Antibody substitutions against an AAA+ lid domain protein

The target is an AAA ATPase AAA+ lid domain-containing protein from Mesangiospermae, possibly a single domain of it: MEILKIHSAGTAKHGEIDYEAITKLSEGFNGADLRNVCTEAGMFAIRAERDYVIHEDFMKAVRMQNEAKKLESSAHYNADFGKD

Our starting antibody Fv, numbered sequentially along each chain, is: VH: QVQLVQSGGGLVQPGGSLRVSCAASGFNINSESIDWVRQAPGKGFEWVGRSEVVFGIVTTEYAASVRGRFTISRHTSEDLLYLELNTVKTEDTAVYFCARTRLSIFLGKLGLSGLDIWGQGTMVTVSS VL: DIQMTQSPSSVSASVGDRVIITCRASQGISNRLAWYQQKPGRAPRLLIYDASSLQSGVPSRFSGRGSGTEFTLTINSLQPEDFATYYCQQLYDDASTFGGGTKVEIK

A model of the two together, with the target as the first chain:
Amino acid sequence: MEILKIHSAGTAKHGEIDYEAITKLSEGFNGADLRNVCTEAGMFAIRAERDYVIHEDFMKAVRMQNEAKKLESSAHYNADFGKD
Amino acid sequence: QVQLVQSGGGLVQPGGSLRVSCAASGFNINSESIDWVRQAPGKGFEWVGRSEVVFGIVTTEYAASVRGRFTISRHTSEDLLYLELNTVKTEDTAVYFCARTRLSIFLGKLGLSGLDIWGQGTMVTVSS
Amino acid sequence: DIQMTQSPSSVSASVGDRVIITCRASQGISNRLAWYQQKPGRAPRLLIYDASSLQSGVPSRFSGRGSGTEFTLTINSLQPEDFATYYCQQLYDDASTFGGGTKVEIK
């Protein structure tokens, strides 16, 4: 577990990552959303044949997560029964 | 040697408020995810809430039973995390634990994996 | 919330016995299941994380198995220090839940 957690955190960056920009775009995200951003950023890096993540991977992942949340919000079950 | 040390708690009347604190020794609590979990006397565990840190971004989640009444706050300059219990009810009587939340990757997905360090627990008694 | 049903609620056993504890989840939780040991008046201790991974410092007589909805904790060759209450926890949902506990008592 600890090795995997270290590698997970360690794969978060190469080059400068503008964490301020990521934070601004992540307004309203909960912990699960942020964990998914990490998962998706890693997938972008893999598709680009890199073993490290760059700022653009995170930006793509955050934009993707924002789009998914907007889709949920607009199409979702607004009369809902307390599904939180 | 890593540990979580708790303080606060005690006796409070229904509708009242009190605060429990959680401090780390041997690691930086400001960069770690922390769960609050409670155990009523002679009972099992109920998750209360989580202050999660991902990318240095802090998010907070609460159990439905305490949402709107309890607040988790981080005091980064003091390396402390608080659980503030407001508008308490008799069913809030329990030992309250803070615990460090670990994450892991499984099948490419980052998720929660366990609570590997627990504070010693703080008793909160809600009684008229 | 995901309900965790833990069985048995108690077991009487002797030193050297093999003890098996089961948790069942009301829906699939992948491998996001942890096992804890708690002695009276003490905080819990993490034994197993991610269903089957042994926490550092925990004796190898403890093992975990399962995925999806059914999980087991096995104690091979019970020792005097293993008499305690054991709990599972699902961490698949943010609203984490625990099993009801299994008290392992000396016969």

The structures and binding changes we discuss are a computer's predictions, not experimental observations.

We begin with heavy-chain V54M and R102H, and the predicted verdict is little change. Val54 rests against target Leu34, and the longer methionine also reaches target Arg35 and Cys38. Position 102 makes no lasting contact with either side chain. But the antibody shifts, and target Gly31 loses its contact with heavy-chain Glu52 and its backbone hydrogen bond with heavy-chain Thr59. Gains and losses may cancel, and the starting design remains our baseline.

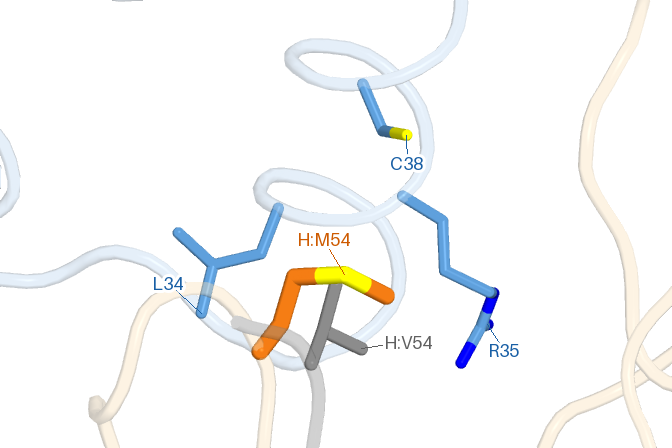
Heavy-chain V54M beside target Leu34, Arg35 and Cys38, with the old side chain gray, the new one orange and target residues blue. These views use one predicted model apiece and draw its polar contacts as dashes; some don't hold up in repeat predictions, and the text doesn't count them.

The candidate with heavy-chain V54I and I105F is expected to bind more avidly than the baseline. Isoleucine keeps valine's branched shape and its contact with target Leu34, while adding target Arg35. Ile105 only grazes target Leu4, and Phe105 finds no stable partner here. The pose moves, taking heavy-chain Glu52 away from target Gly31. The added packing may help, though we cannot separate the substitutions. Both enter the baseline.

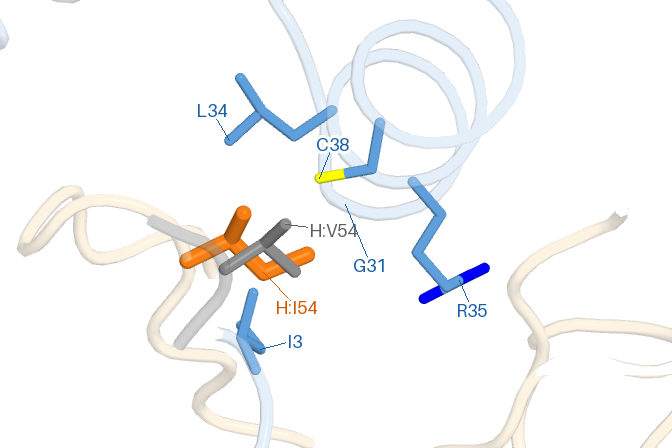
Heavy-chain V54I with target Gly31, Leu34, Arg35 and Cys38.

Heavy-chain E52Y is predicted to make the antibody far less potent at binding. Glu52 forms a salt bridge with target Arg35, whereas the tyrosine candidate cannot be placed reliably on the target. Probably a bulky, neutral ring is a poor stand-in for that negative charge. We keep Glu52.

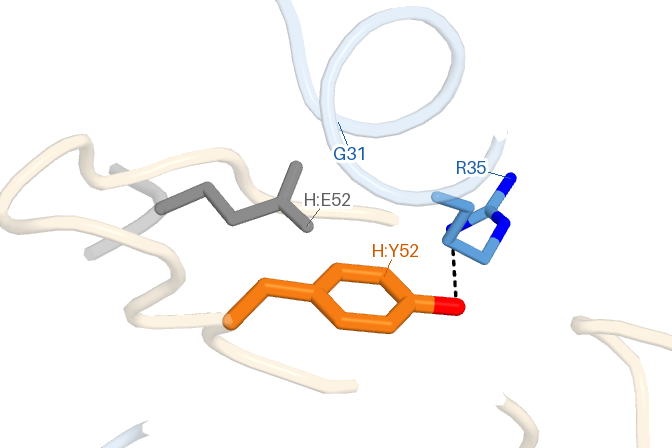
Heavy-chain E52Y with target Gly31 and Arg35.

Versus the baseline, heavy-chain T59H with K109F is modelled as a much weaker binder. Thr59 lies against target Asn30 and hydrogen-bonds to the backbone of target Gly31, while Lys109 meets target Thr39. With rings at both positions, no dependable binding arrangement emerges. Either might crowd its site, and we keep neither.

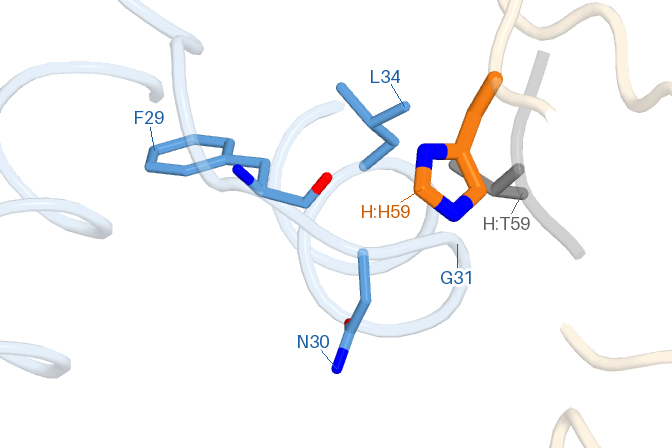
Heavy-chain T59H near target Phe29, Asn30 and Gly31.

For heavy-chain F55P with L103G, the computed verdict is strongly detrimental. Phe55 sits in a largely hydrophobic target patch of Tyr19, Ile22, Leu34, Val37, Cys38 and Phe58, and Leu103 leans on target Arg35. The candidate's placement is too uncertain to assign new contacts. Proline restricts a backbone and glycine loosens it, so altered loop shapes are one possible cause. The baseline stands.

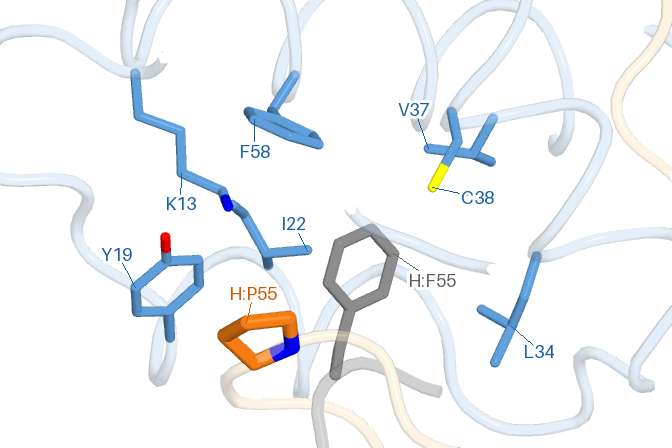
Heavy-chain F55P among target Tyr19, Val37, Cys38 and Phe58.

The candidate carrying heavy-chain I54T and L112W is expected to bind far less avidly. In the baseline, Ile54 touches target Leu34, and both it and Leu112 flank target Arg35. After the change, there is no trustworthy pose. Threonine's polarity or tryptophan's bulk could upset that packing, and we set both aside.

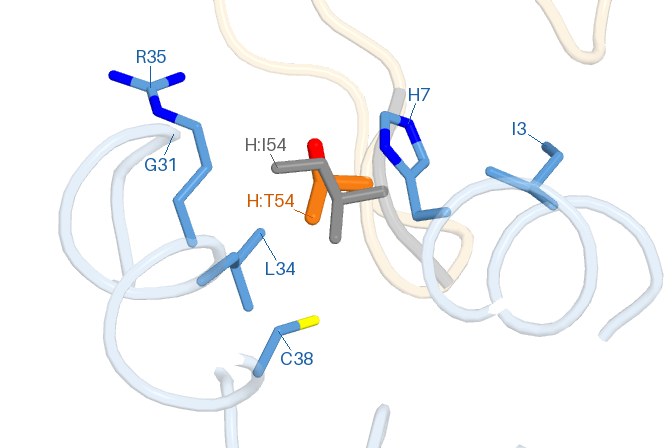
Heavy-chain I54T beside target Leu34, Arg35 and Cys38.

Heavy-chain F55L and L103D together render the antibody more potent at binding, according to the prediction. Of the broad target patch that Phe55 covers, Leu55 retains Cys38 and Phe58. Asp103 gives up leucine's contact with target Arg35 and gains no regular partner. So the contacts do not explain the gain, although we learn that position 55 need not be aromatic. We carry both forward.

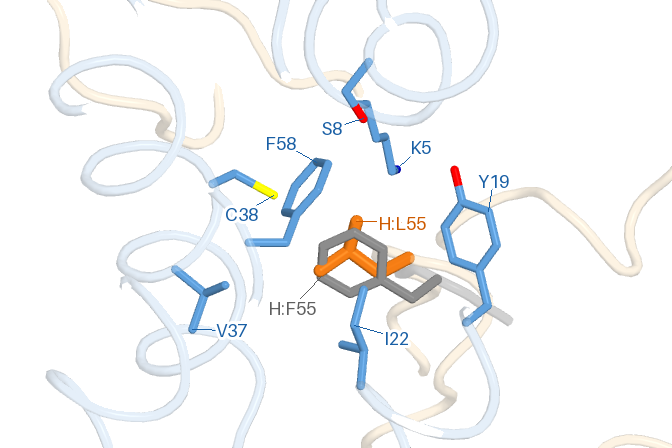
Heavy-chain F55L among target Tyr19, Ile22, Cys38 and Phe58.

Against this new baseline, heavy-chain I57A is the weaker predicted binder. Ile57 presses on target Thr23 and Leu34, which alanine scarcely reaches. As the antibody resettles, heavy-chain Ile54, Leu55 and Asp103 pick up target Cys38, Val37 and His7, respectively. Those additions apparently cannot make up for the missing hydrophobic bulk, so Ile57 stays.

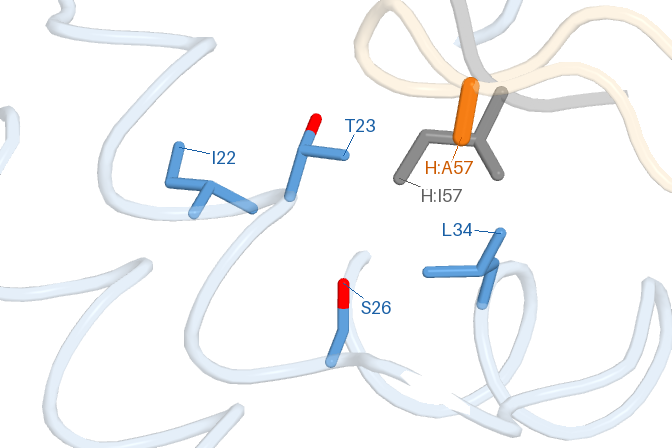
Heavy-chain I57A with target Thr23, Ser26 and Leu34.

With heavy-chain S33D, the modelled effect is detrimental. Ser33 has no persistent target contact, and aspartate creates a salt bridge with target Lys5. Meanwhile, heavy-chain Ile54 loses touch with target Arg35. That loss, or the cost of stripping water from charged groups, may outweigh the new pairing. We retain serine.

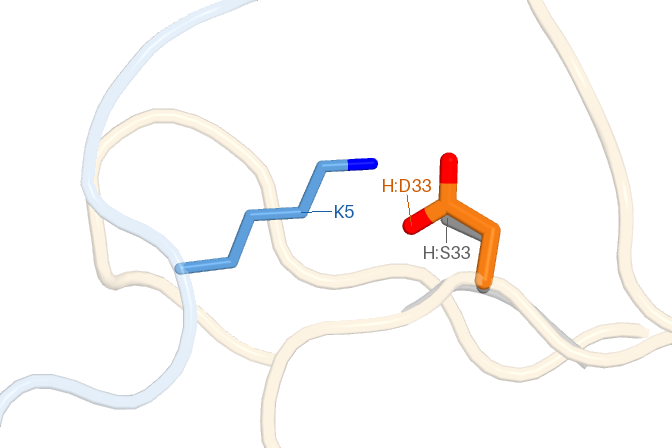
Heavy-chain S33D with target Lys5.

Heavy-chain L112I with light-chain D94G is expected to bind less avidly than the baseline. Ile112 meets target Arg35 as leucine does, but Gly94 cannot form aspartate's salt bridge to that arginine. Heavy-chain Thr59 also parts from target Gly31. The missing charge is a plausible cause, though it is not tested alone, and neither substitution is kept.

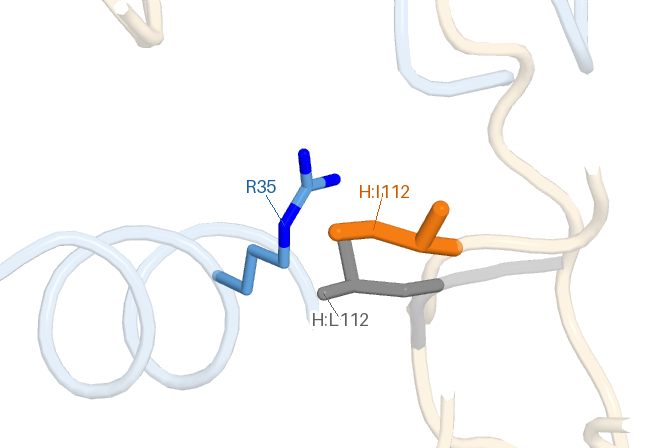
Heavy-chain L112I with target Arg35.

Heavy-chain G56R is predicted to make the antibody bind more potently. Gly56 has no consistent contact, while arginine extends to target Tyr19. Its long chain and flat, charged tip are well suited to lying against an aromatic ring, which may explain the gain. Arg56 joins the baseline.

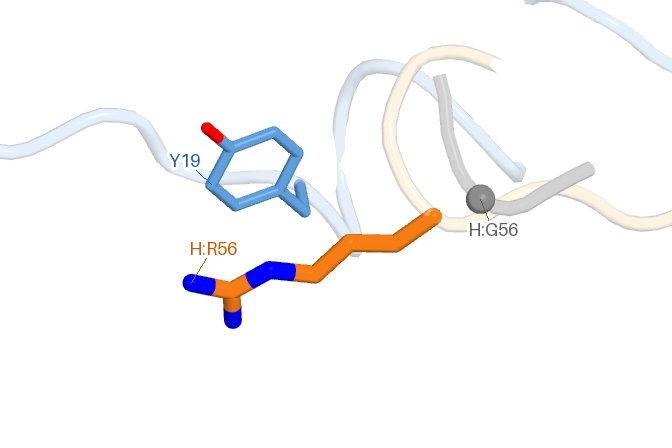
Heavy-chain G56R with target Tyr19.

Compared with that baseline, heavy-chain R56W with G111W is computed to be far weaker. Arg56 lies on target Tyr19, and Gly111 just brushes target Arg35. With both tryptophans, the complex has no reliable geometry. There may be too little room for the rings, or the loop may need glycine's flexibility. We leave both out.

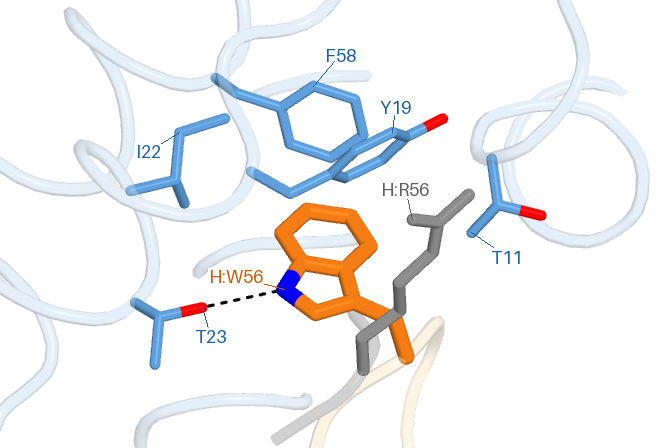
Heavy-chain R56W near target Tyr19, Ile22 and Thr23.

For heavy-chain K109Y with G111E, the predicted verdict is a large loss. Tyr109 preserves lysine's contact with target Thr39, while Glu111 loses glycine's faint contact with target Arg35 and forms no salt bridge. The pose changes, and the backbone of heavy-chain Leu110 loses its hydrogen bond to target Thr39. Again, the loop may depend on glycine, but we cannot rule out the tyrosine. The baseline is unchanged.

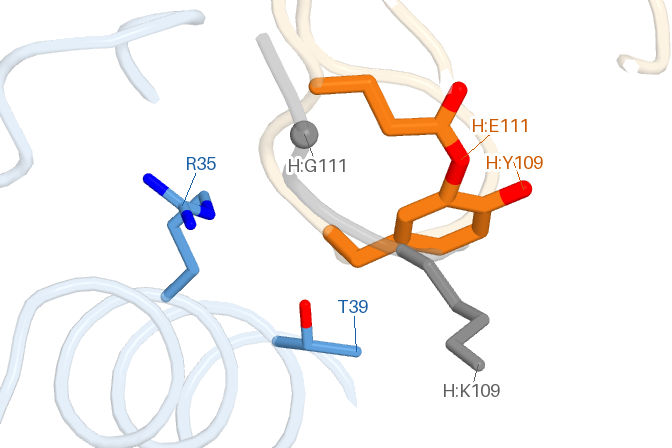
Heavy-chain K109Y and G111E with target Arg35 and Thr39.

The candidate combining heavy-chain R56V and light-chain D94E is expected to bind less avidly. Valine still touches target Tyr19. Glu94 preserves the salt bridge with target Arg35 and adds target Ala32, and heavy-chain Ile54 gains target Gly31. These contacts offer no clear reason for the decline. We stay with Arg56 and Asp94.

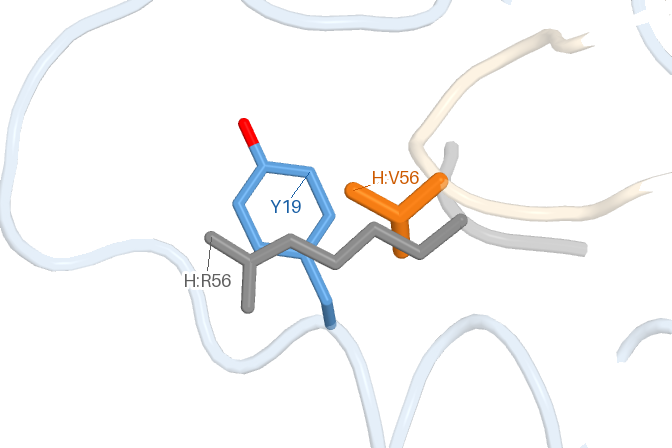
Heavy-chain R56V with target Tyr19.

Heavy-chain T59R and F105W leave the antibody with lower predicted binding potency. Thr59 now rests on target Asn30 and Gly31; arginine keeps Asn30 and hydrogen-bonds to the target backbone at Ser26 and Phe29. Phe105, in the current baseline, lies against target Lys5 and Ile6, whereas tryptophan meets target Leu4, Ile6, Cys38 and Thr39. Heavy-chain Ile54 also gains target Gly31. The extra contacts do not account for the result, though fitting larger side chains may introduce strain. We adopt neither.

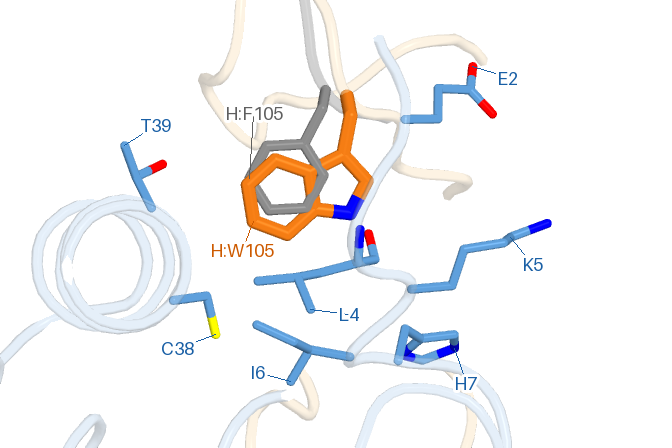
Heavy-chain F105W among target Leu4, Lys5, Ile6, Cys38 and Thr39.

Versus the baseline, heavy-chain F105G is modelled as by far the weaker binder. The ring's packing against target Lys5 and Ile6 gives way to a glancing contact with target Leu4. The antibody moves, and heavy-chain Lys109 separates from target Thr39. Since this substitution comes alone, we can infer that Phe105 matters here, perhaps by both covering the target and steadying its loop. It stays.

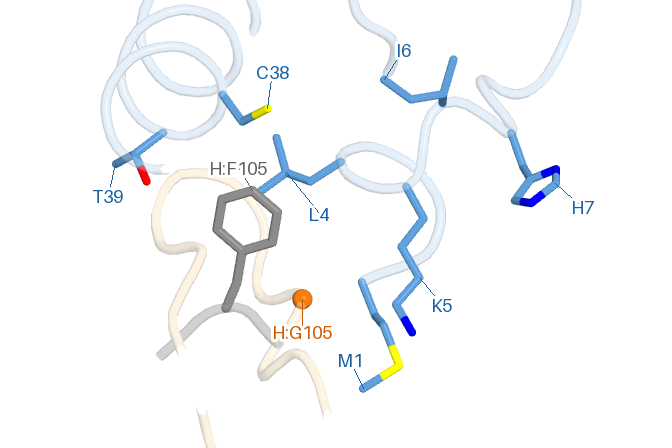
Heavy-chain F105G near target Leu4, Lys5, Ile6 and Thr39.

Our best design overall carries heavy-chain V54I, F55L, G56R, L103D and I105F. It has a confidently modelled interface and is predicted to bind far better than the start. Its sequence is: VH: QVQLVQSGGGLVQPGGSLRVSCAASGFNINSESIDWVRQAPGKGFEWVGRSEVILRIVTTEYAASVRGRFTISRHTSEDLLYLELNTVKTEDTAVYFCARTRDSFFLGKLGLSGLDIWGQGTMVTVSS VL: DIQMTQSPSSVSASVGDRVIITCRASQGISNRLAWYQQKPGRAPRLLIYDASSLQSGVPSRFSGRGSGTEFTLTINSLQPEDFATYYCQQLYDDASTFGGGTKVEIK

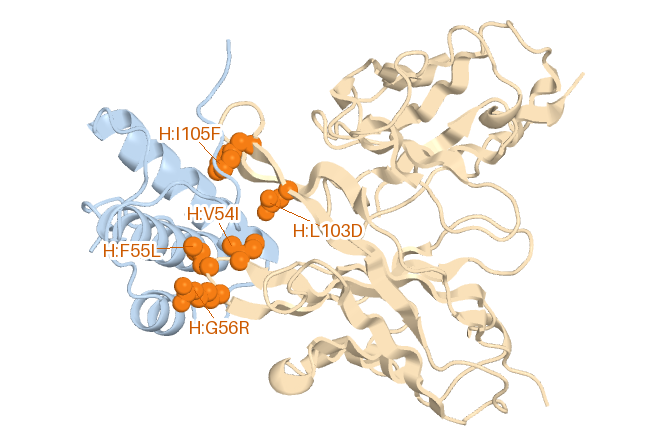
The whole final complex, with the target pale blue, the antibody pale orange and side chains that differ from the start as orange spheres.

So what does this target want? The predictions favor surrounding target Arg35 with negative charges from heavy-chain Glu52 and light-chain Asp94, and with aliphatic packing from heavy-chain Ile54, Leu110 and Leu112. On the heavy chain, they also favor hydrophobic Leu55 against target Tyr19, Cys38 and Phe58, a long Arg56 on target Tyr19, a substantial Ile57 on target Thr23 and Leu34, and an aromatic Phe105 against target Lys5 and Ile6. Compact heavy-chain Thr59 fits by target Asn30 and Gly31, while heavy-chain Lys109 and the Leu110 backbone hold target Thr39.

The predictions argue against removing those acids, shrinking heavy-chain positions 57 or 105, or placing aspartate at heavy-chain 33. More tentatively, since the evidence comes from paired substitutions, they discourage proline at heavy-chain 55 and bulkier residues at heavy-chain 59, 109, 111 and 112. And an added contact, even a salt bridge, does not guarantee stronger predicted binding.